# Fitting a nanobody to a Legionella membrane-fusion protein

How does a binder cover oily side chains that lie among charged ones? This site mixes phenylalanine, leucine and valine with arginine and aspartate, so each contact must balance burying nonpolar surface against taking water from polar groups. The target is a membrane-fusion protein involved in transport, from Legionella cincinnatiensis, possibly just one domain of it.

Target sequence: MESCCLGYTEVWFTLDIPPKTVMLPVNTLLFRAQGLQVASLDKDDKVVLKSITVRRDFGSKLEIATGVLPGDRIILNPSDGITNGETVRVVS

Starting nanobody: QVQLVESGGGLVQAGGSLRLSCAASGRTGDIAIAGWFRQAPGKEREFVAVVLWSGGYTDYAHSVKGRFTISRDNAKNTVYLQMNSLKPEDTAVYYCAVPAYSSGYPSPFYWGQGTQVTVSS

Here is the predicted structure of the unmutated complex.
């Protein structure tokens, strides 16, 4: 039984930059057995886990090839137990 | 292609320590992220720790934070997992993993064969 559902979390806002390249900080990554994921937020601040693919590693940031769209909000420092549908409270 | 070989597993009493190694060979110039997973009998493989090859970022599963330390030796293409204060619930096969994401499109993780860690009470 885990206590989650509500908590404070930081997010990374993605930008639409031509060419459409998404860069994420490495501390957004979830290292799961199925592959790399990130925790995004839908418009209701509920977690949506997205599988991603990485094009290049630039050290502190990764260029994402697939899985994240411009405008997506991506949780920084997500907990290792984060799951789809959790409600989080975003701090700015 | 990358080959990963884990070593350093064994039997240890609760409270003891082990150091796991993961030697990478083959096309290792593309490895930027490496991690450890573990799988206990009857359970799914779970994340343990991750390290960036290029920088100082590390992260850990909550259950091992403060007890386990991941590190790397880039000259040897080797990733280490120092496991201290071991508990019986740490008993599992430990796997090294790297994502295959160099200049191409994504591919599955490369996995090692695993090394058994058994912690007796």
């Amino acid at each position: 039984m885990e206590s989650c559902c509500l908590g404070y979390t930081e997010v990374w806002f993605t930008l639409d930059i031509p060419p459409k390249t998404v860069m994420l900080p490495v501390n957004t990554l979830l290292f799961r057995a199925q592959g790399l994921q990130v925790a995004s937020l839908d418009k209701d601040d509920k977690v949506v886990l997205k599988s991603i693919t990485v094009r290049r590693d630039f050290g502190s940031k990764l260029e994402i090839a697939t899985g994240v769209l411009p405008g997506d909000r991506i949780i920084l420092n997500p907990s290792d137990g984060i799951t789809n549908g959790e409600t989080v409270r975003v701090v700015s | 292609q990358v080959q990963l070989v884990e070593s350093g597993g064994g039997l240890v009493q609760a409270g003891g320590s082990l150091r796991l190694s993961c030697a990478a060979s083959g096309r290792t110039g593309d490895i930027a992220i490496a991690g450890w997973f573990r799988q206990a009998p009857g359970k799914e493989r779970e994340f343990v720790a991750v390290v960036l090859w290029s920088g100082g970022y590390t992260d850990y599963a909550h259950s091992v934070k403060g007890r386990f330390t991941i590190s790397r030796d880039n000259a040897k293409n080797t990733v280490y997992l120092q496991m201290n204060s071991l508990k019986p619930e740490d008993t599992a096969v430990y796997y090294c993993a790297v994502p295959a994401y160099s200049s191409g499109y994504p591919s599955p993780f490369y996995w090692g064969q695993g090394t058994q860690v058994t912690v007796s009470s």

The structures and binding effects described here, however plausible, are computed and have not been measured. Numbering runs sequentially along each chain, without an antibody scheme. Every change is in the binder, and each mutant is built from and compared with the reference, the best design so far.

## The CDR1 and CDR2 loops

Problem: Tyr57 in CDR2 rests against target Val26 and Asn27. What happens when Tyr57Phe removes its hydroxyl?

Solution: Predicted affinity is about the same, and the reference stays. Phe57 keeps the contact with target Asn27 but not Val26. The hydroxyl appears dispensable.

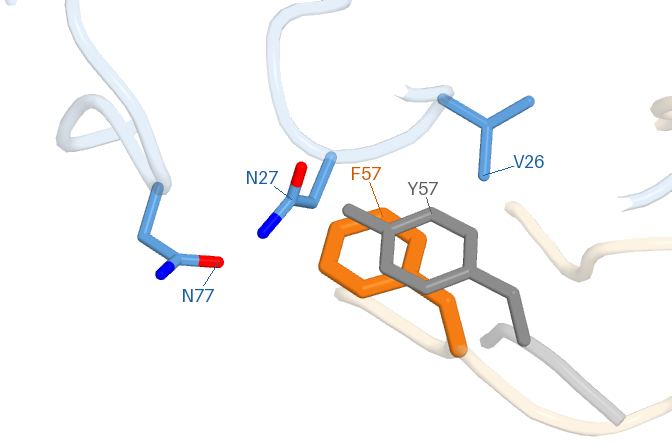
Tyr57Phe beside target Val26, Asn27 and Asn77, with the old side chain gray, the new one orange and target residues blue. These views use one predicted model apiece and draw its polar contacts as dashes; only those that persist from model to model count as bonds in the text.

Problem: Ala32 in CDR1 touches target Asp57. How does the larger side chain of Ala32Leu fare?

Solution: Predicted affinity increases, and this mutant becomes the reference. Leu32 lies against target Val54 instead. A larger nonpolar side chain probably buries more surface than alanine's methyl can.

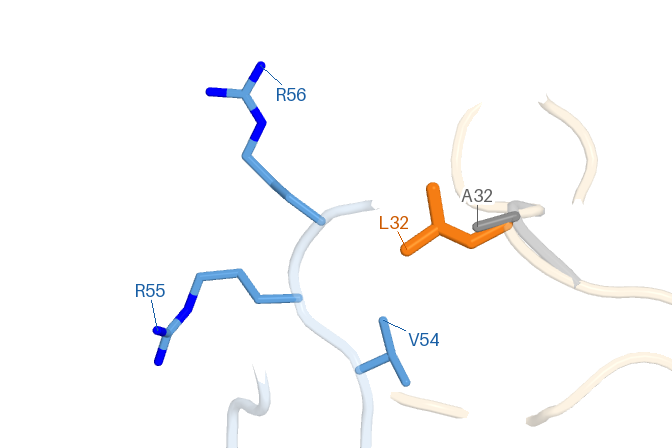
Ala32Leu near target Val54, Arg55 and Arg56, with the old binder laid onto the new pose.

Problem: Tyr57Arg replaces the ring beside target Val26 and Asn27 with a flexible, charged chain. What follows?

Solution: The change is expected to hurt and is dropped. Arg57 only grazes target Val26, Asn27 and Ser60. Binder Leu32 loses target Val54, while binder Ile33 and Tyr101 lose target Leu36. Arginine seems a poor substitute for a rigid aromatic face.

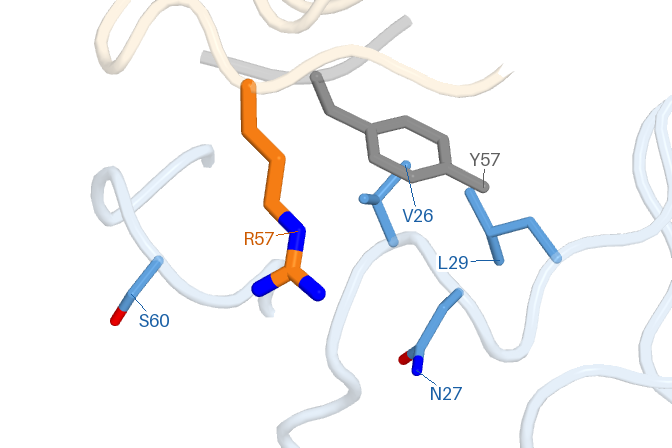
Tyr57Arg with target Val26, Asn27, Leu29 and Ser60.

Problem: Leu52 in CDR2 contacts target Val26 and Leu62. What does Leu52Pro do?

Solution: Predicted binding is far weaker, so leucine stays. No reliable pose emerges, leaving no contacts to interpret. Proline has less reach and restricts the backbone, which may distort CDR2.

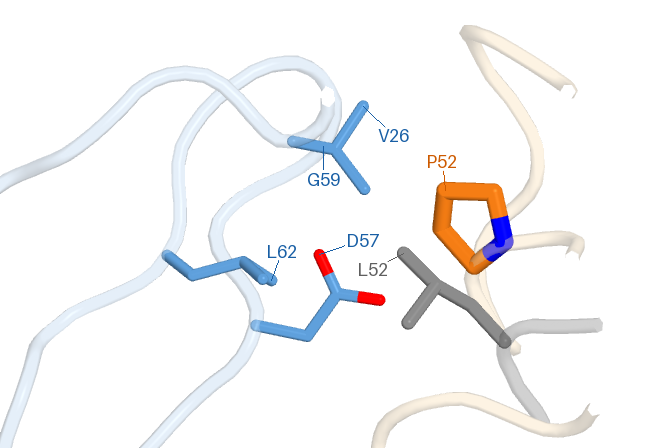
Leu52Pro with target Val26, Asp57, Gly59 and Leu62.

Problem: Val50 in CDR2 sits against target Phe31. Does the extra carbon of Val50Ile matter?

Solution: It is predicted to be tolerated, with no clear gain, and is not kept. Ile50 also meets target Phe31, apparently doing the same job as valine.

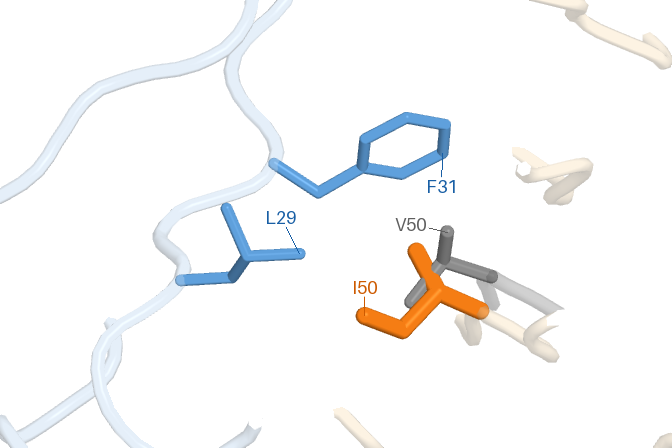
Val50Ile beside target Leu29 and Phe31.

Problem: Val50Thr keeps the shape that touches target Phe31 but swaps a methyl for a hydroxyl. What is the effect?

Solution: This is expected to reduce affinity, and the reference stands. Thr50 hardly reaches target Phe31, and the pose shifts. Binder Ile33 loses target Leu36, binder Leu52 loses target Leu62, and binder Ser54 loses its hydrogen bond to target Asp57. With size nearly constant, polarity is the likely cause.

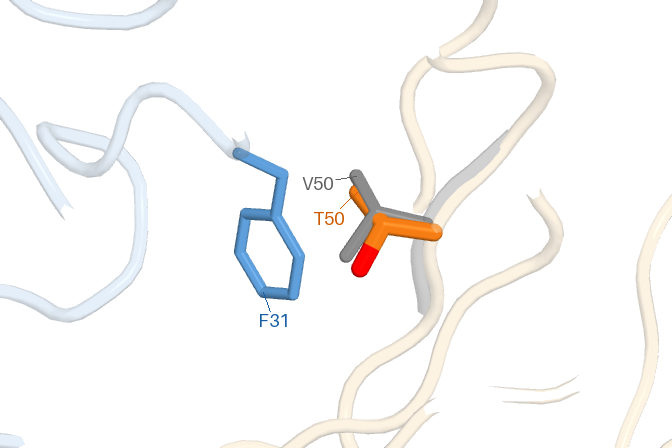
Val50Thr near target Phe31, with the old binder laid onto the new pose.

Problem: Leu32 rests on target Val54. What comes of shortening it with Leu32Val?

Solution: Predicted binding is essentially unchanged, and leucine stays. Val32 touches target Asp57, as alanine did, and binder Tyr101 loses target Leu36. The earlier gain may therefore owe more to nonpolar bulk than to reaching target Val54 specifically.

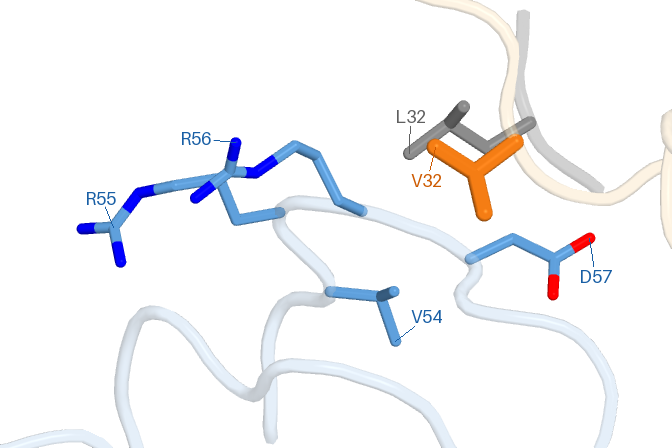
Leu32Val with target Val54, Arg55, Arg56 and Asp57.

Problem: Ile33 in CDR1 contacts target Phe31 and Leu36. What if Ile33Leu moves its branch point?

Solution: The change is predicted to be tolerated without benefit and is set aside. Leu33 keeps both partners and adds target Leu29, while binder Arg45 gains target Ala33. Binder Leu52, Tyr101 and Phe109 lose target Leu62, Thr53 and Arg32, respectively. Gains and losses may cancel.

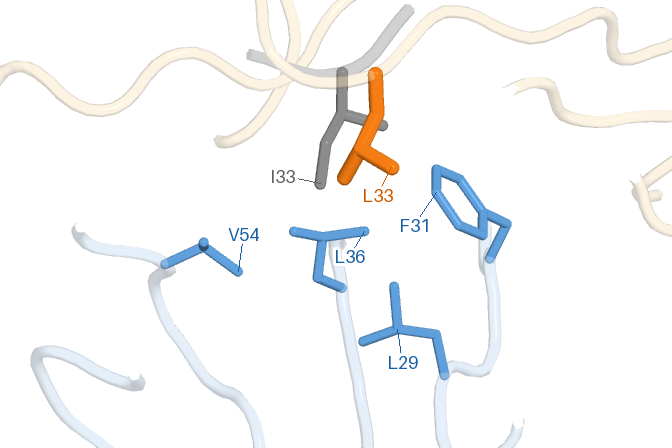
Ile33Leu among target Leu29, Phe31, Leu36 and Val54.

## CDR3 and neighbouring CDR1 and CDR2 positions

Problem: Tyr101 in CDR3 touches target Leu36 and Thr53. How does Tyr101Phe compare?

Solution: Predicted affinity holds about level, so the reference stays. Phe101 has no consistent contact with the target, suggesting that the tyrosine's contacts contribute little.

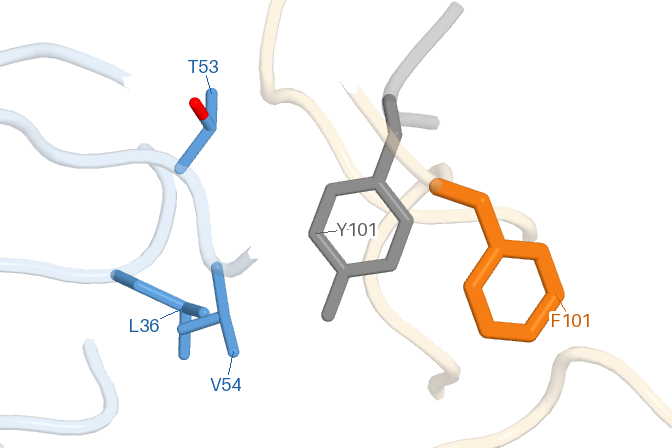
Tyr101Phe with target Leu36, Thr53 and Val54.

Problem: Ala97, at the base of CDR3, just brushes target Phe31. What happens when Ala97Gly removes its methyl?

Solution: Predicted affinity decreases, and alanine stays. Gly97 makes no lasting target contact. Binder Tyr101 loses target Thr53, and binder Pro108 loses target Gln34 and Gly35. Glycine's flexibility may loosen the whole loop.

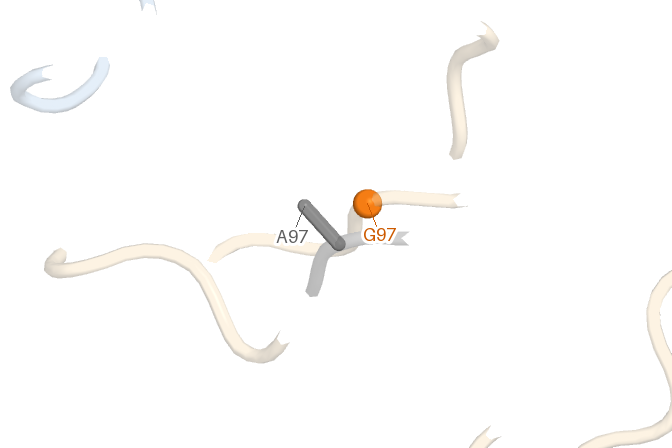
Ala97Gly, with no target residue close enough to be drawn.

Problem: Binder Gly35 in CDR1 only skims target Phe31. What does an aromatic ring do here, in Gly35Tyr?

Solution: It is predicted to be severely damaging and is discarded. The mutant has no dependable pose. A lightly touching glycine need not mark an empty pocket, and the ring probably lacks room.

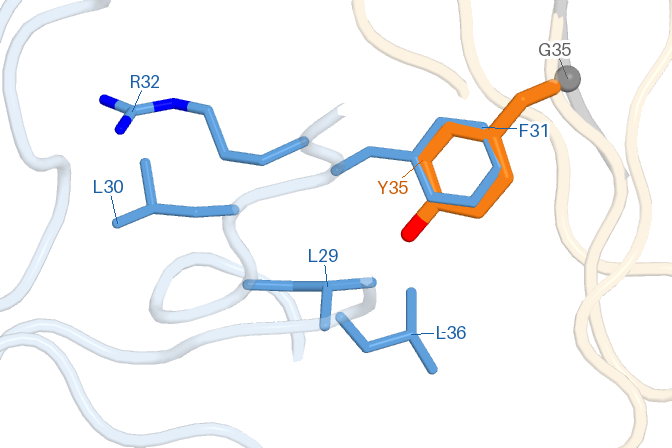
Gly35Tyr laid onto the earlier design's pose, with target Leu29, Leu30, Phe31, Arg32 and Leu36.

Problem: Pro108 in CDR3 lies against target Gln34 and Gly35. How does the broad ring of Pro108Trp fare?

Solution: Predicted binding is weaker, so proline stays. Trp108 finds no stable partner, and binder Leu32, Leu52 and Tyr101 lose target Val54, Leu62 and Leu36, respectively. Proline may supply a loop shape that tryptophan cannot hold.

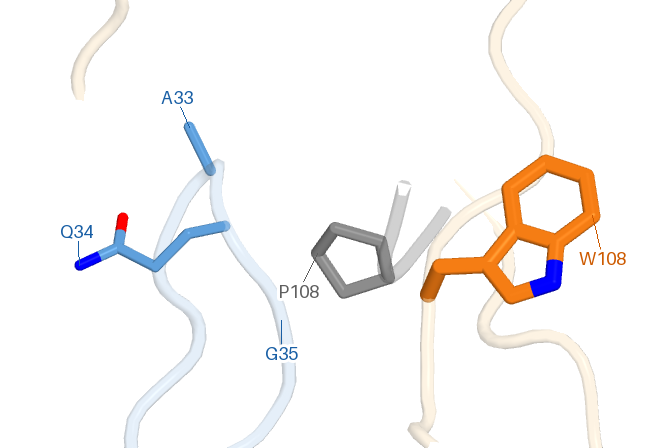
Pro108Trp near target Ala33, Gln34 and Gly35.

Problem: Binder Gly35 has only slight contact with target Phe31. What about Gly35Lys, which adds a slender, charged chain?

Solution: This is expected to reduce affinity sharply and is dropped. Again no pose can be trusted. Since tyrosine and lysine differ so much, crowding is the simplest shared explanation, though lysine may also bury a charge.

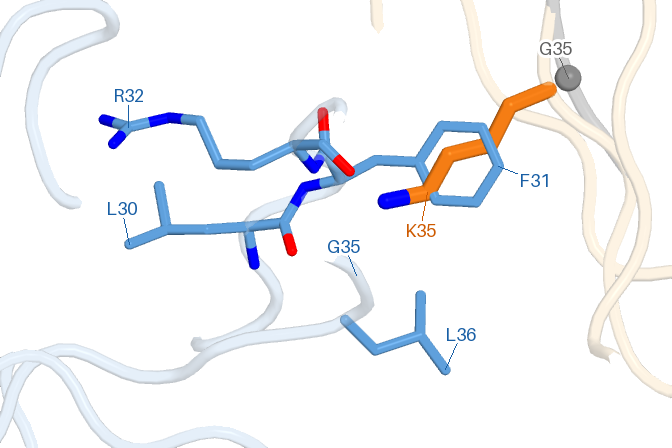
Gly35Lys laid onto the earlier design's pose, with target Leu30, Phe31, Arg32, Gly35 and Leu36.

Problem: Leu52 touches target Val26 and Leu62. What does the unbranched chain of Leu52Met do?

Solution: Predicted affinity is much the same, and leucine stays. Met52 keeps target Leu62 and trades Val26 for Asp57, while binder Ser54 gains a backbone hydrogen bond to target Asp57. A nonpolar chain of similar size seems sufficient.

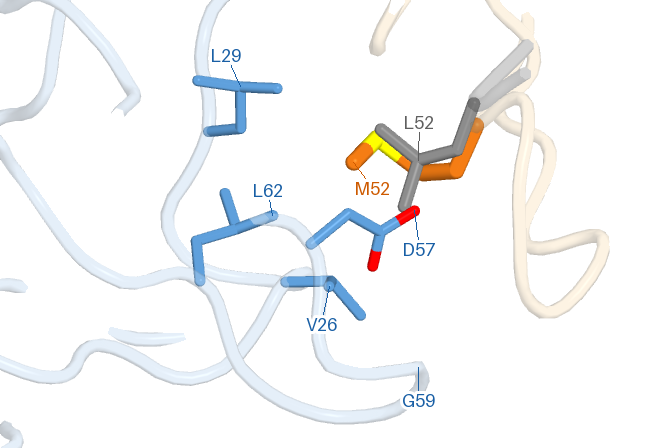
Leu52Met with target Val26, Leu29, Asp57, Gly59 and Leu62.

Problem: Pro108Tyr offers a smaller ring than tryptophan where proline meets target Gln34 and Gly35. What results?

Solution: The change is expected to hurt and is not kept. Tyr108 has no persistent target contact, and binder Leu32 loses target Val54. Both aromatic mutants suggest that proline's compact, rigid shape matters here.

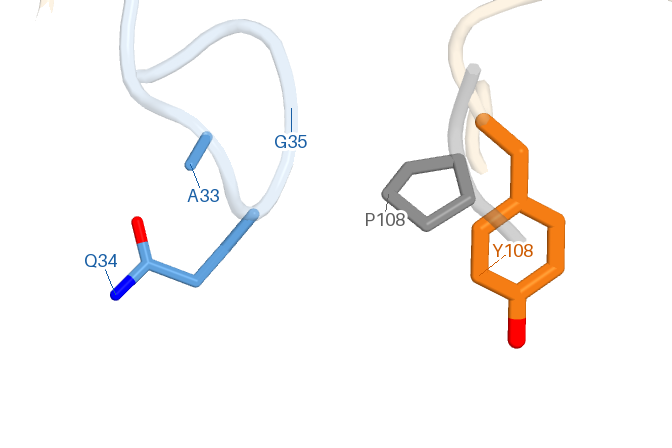
Pro108Tyr near target Ala33, Gln34 and Gly35.

## The CDR2 face

Problem: Val50Phe puts an aromatic ring where valine touches target Phe31. How does the interface respond?

Solution: This is expected to enhance affinity greatly, and the mutant becomes the reference, carrying Leu32 with it. Phe50 contacts both Phe31 and Leu29 of the target. Binder Ser54 now rests against target Asp57, with a backbone hydrogen bond replacing the earlier one, and binder Tyr101 loses target Leu36. The ring likely fills nonpolar space that valine and isoleucine leave open.

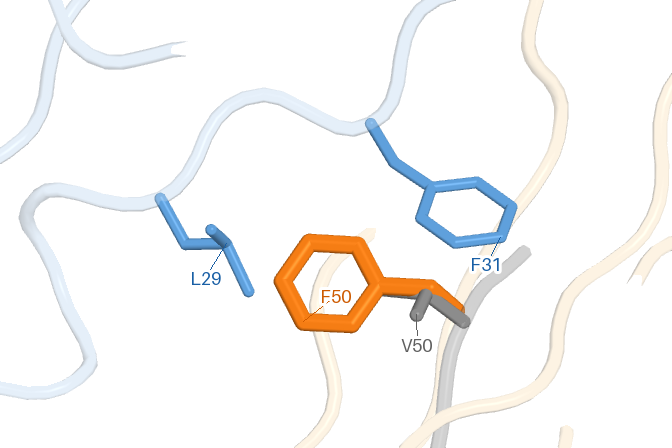
Val50Phe beside target Leu29 and Phe31.

Problem: In this reference, Leu52 contacts target Val26, Asp57 and Leu62. What does Leu52Asp do?

Solution: Predicted affinity decreases steeply, so leucine stays. Asp52 scarcely touches target Val26, and the binder shifts. Its Leu32 moves from target Val54 to Asp57, its Ile33 moves from target Leu36 to Leu62, and its Ser54 loses the backbone hydrogen bond. A carboxylate is probably costly to bury here and may repel target Asp57.

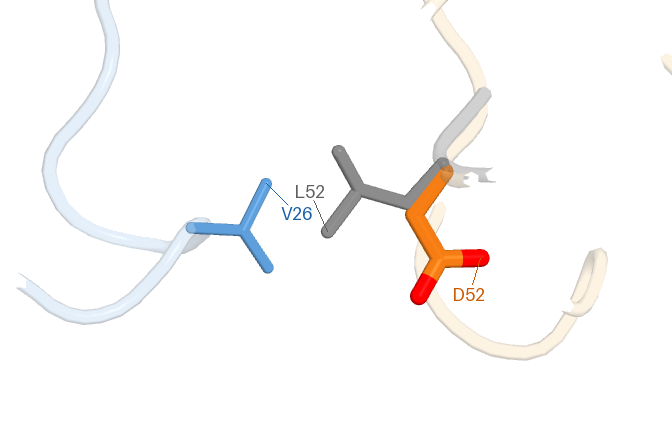
Leu52Asp near target Val26, with the old binder laid onto the new pose.

Problem: Tyr57Asn replaces the ring on target Val26 and Asn27 with a small amide. How does that compare?

Solution: Predicted binding is much weaker, and tyrosine stays. Asn57 touches target Val26 and hydrogen-bonds to the backbone of target Gly59, but loses target Asn27. The new bond apparently cannot repay the loss of the ring.

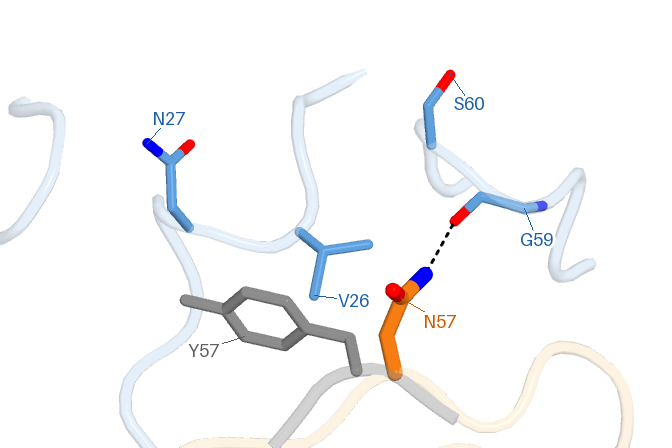
Tyr57Asn with target Val26, Asn27, Gly59 and Ser60.

Problem: Leu52Ala trims the side chain that meets target Val26, Asp57 and Leu62 to a methyl. What follows?

Solution: The change is predicted to be damaging, though less so than aspartate, and is dropped. Ala52 makes only glancing contact with target Val26. Nonpolar character alone seems insufficient without the reach of leucine or methionine.

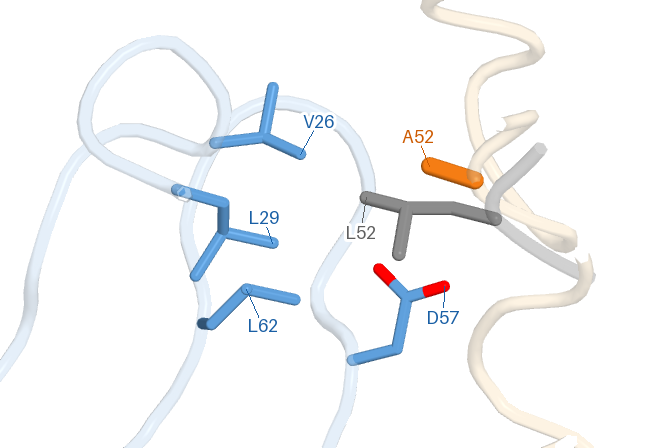
Leu52Ala with target Val26, Leu29, Asp57 and Leu62.

## The interface as a whole

The best design carries Ala32Leu and Val50Phe. Its predicted binding is far stronger than that of the starting nanobody, with moderate confidence in the modelled interface.

Final sequence: QVQLVESGGGLVQAGGSLRLSCAASGRTGDILIAGWFRQAPGKEREFVAFVLWSGGYTDYAHSVKGRFTISRDNAKNTVYLQMNSLKPEDTAVYYCAVPAYSSGYPSPFYWGQGTQVTVSS

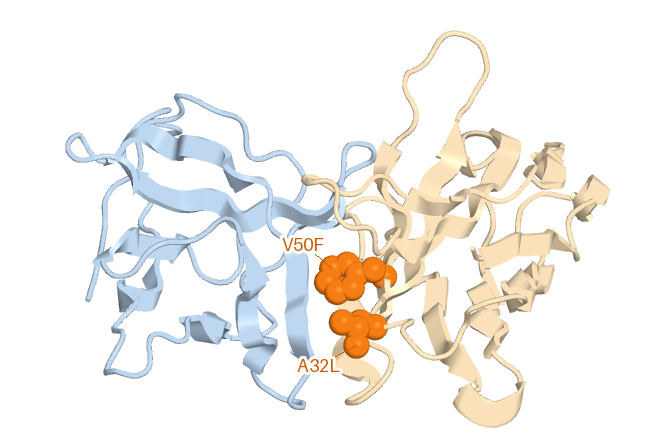
The final complex, target pale blue and binder pale orange, with side chains that differ from the start as orange spheres.

The predictions favor a nonpolar enclosure around target Phe31, formed by binder Ile33, Phe37, Phe47, Phe50, Ala97, Pro99 and Phe109. Of these, Phe37, Phe47, Pro99 and Phe109 are never varied, so their role rests on contacts alone. Position 50 does best with phenylalanine, which also reaches target Leu29, while position 33 accepts isoleucine or leucine.

Around that core, the predictions favor leucine or valine at binder position 32, leucine or methionine at 52 beside target Leu62, and an aromatic ring at 57 against target Asn27. Binder Ser54 supplies a hydrogen bond to target Asp57, and the tyrosine hydroxyls at binder positions 57 and 101 appear optional.

They favor keeping the binder's Gly35, Ala97 and Pro108. The binder changes to avoid are large side chains at 35, glycine at 97, aromatics at 108, a polar group at 50, proline, aspartate or alanine at 52, and loss of the ring at 57, even in exchange for a hydrogen bond.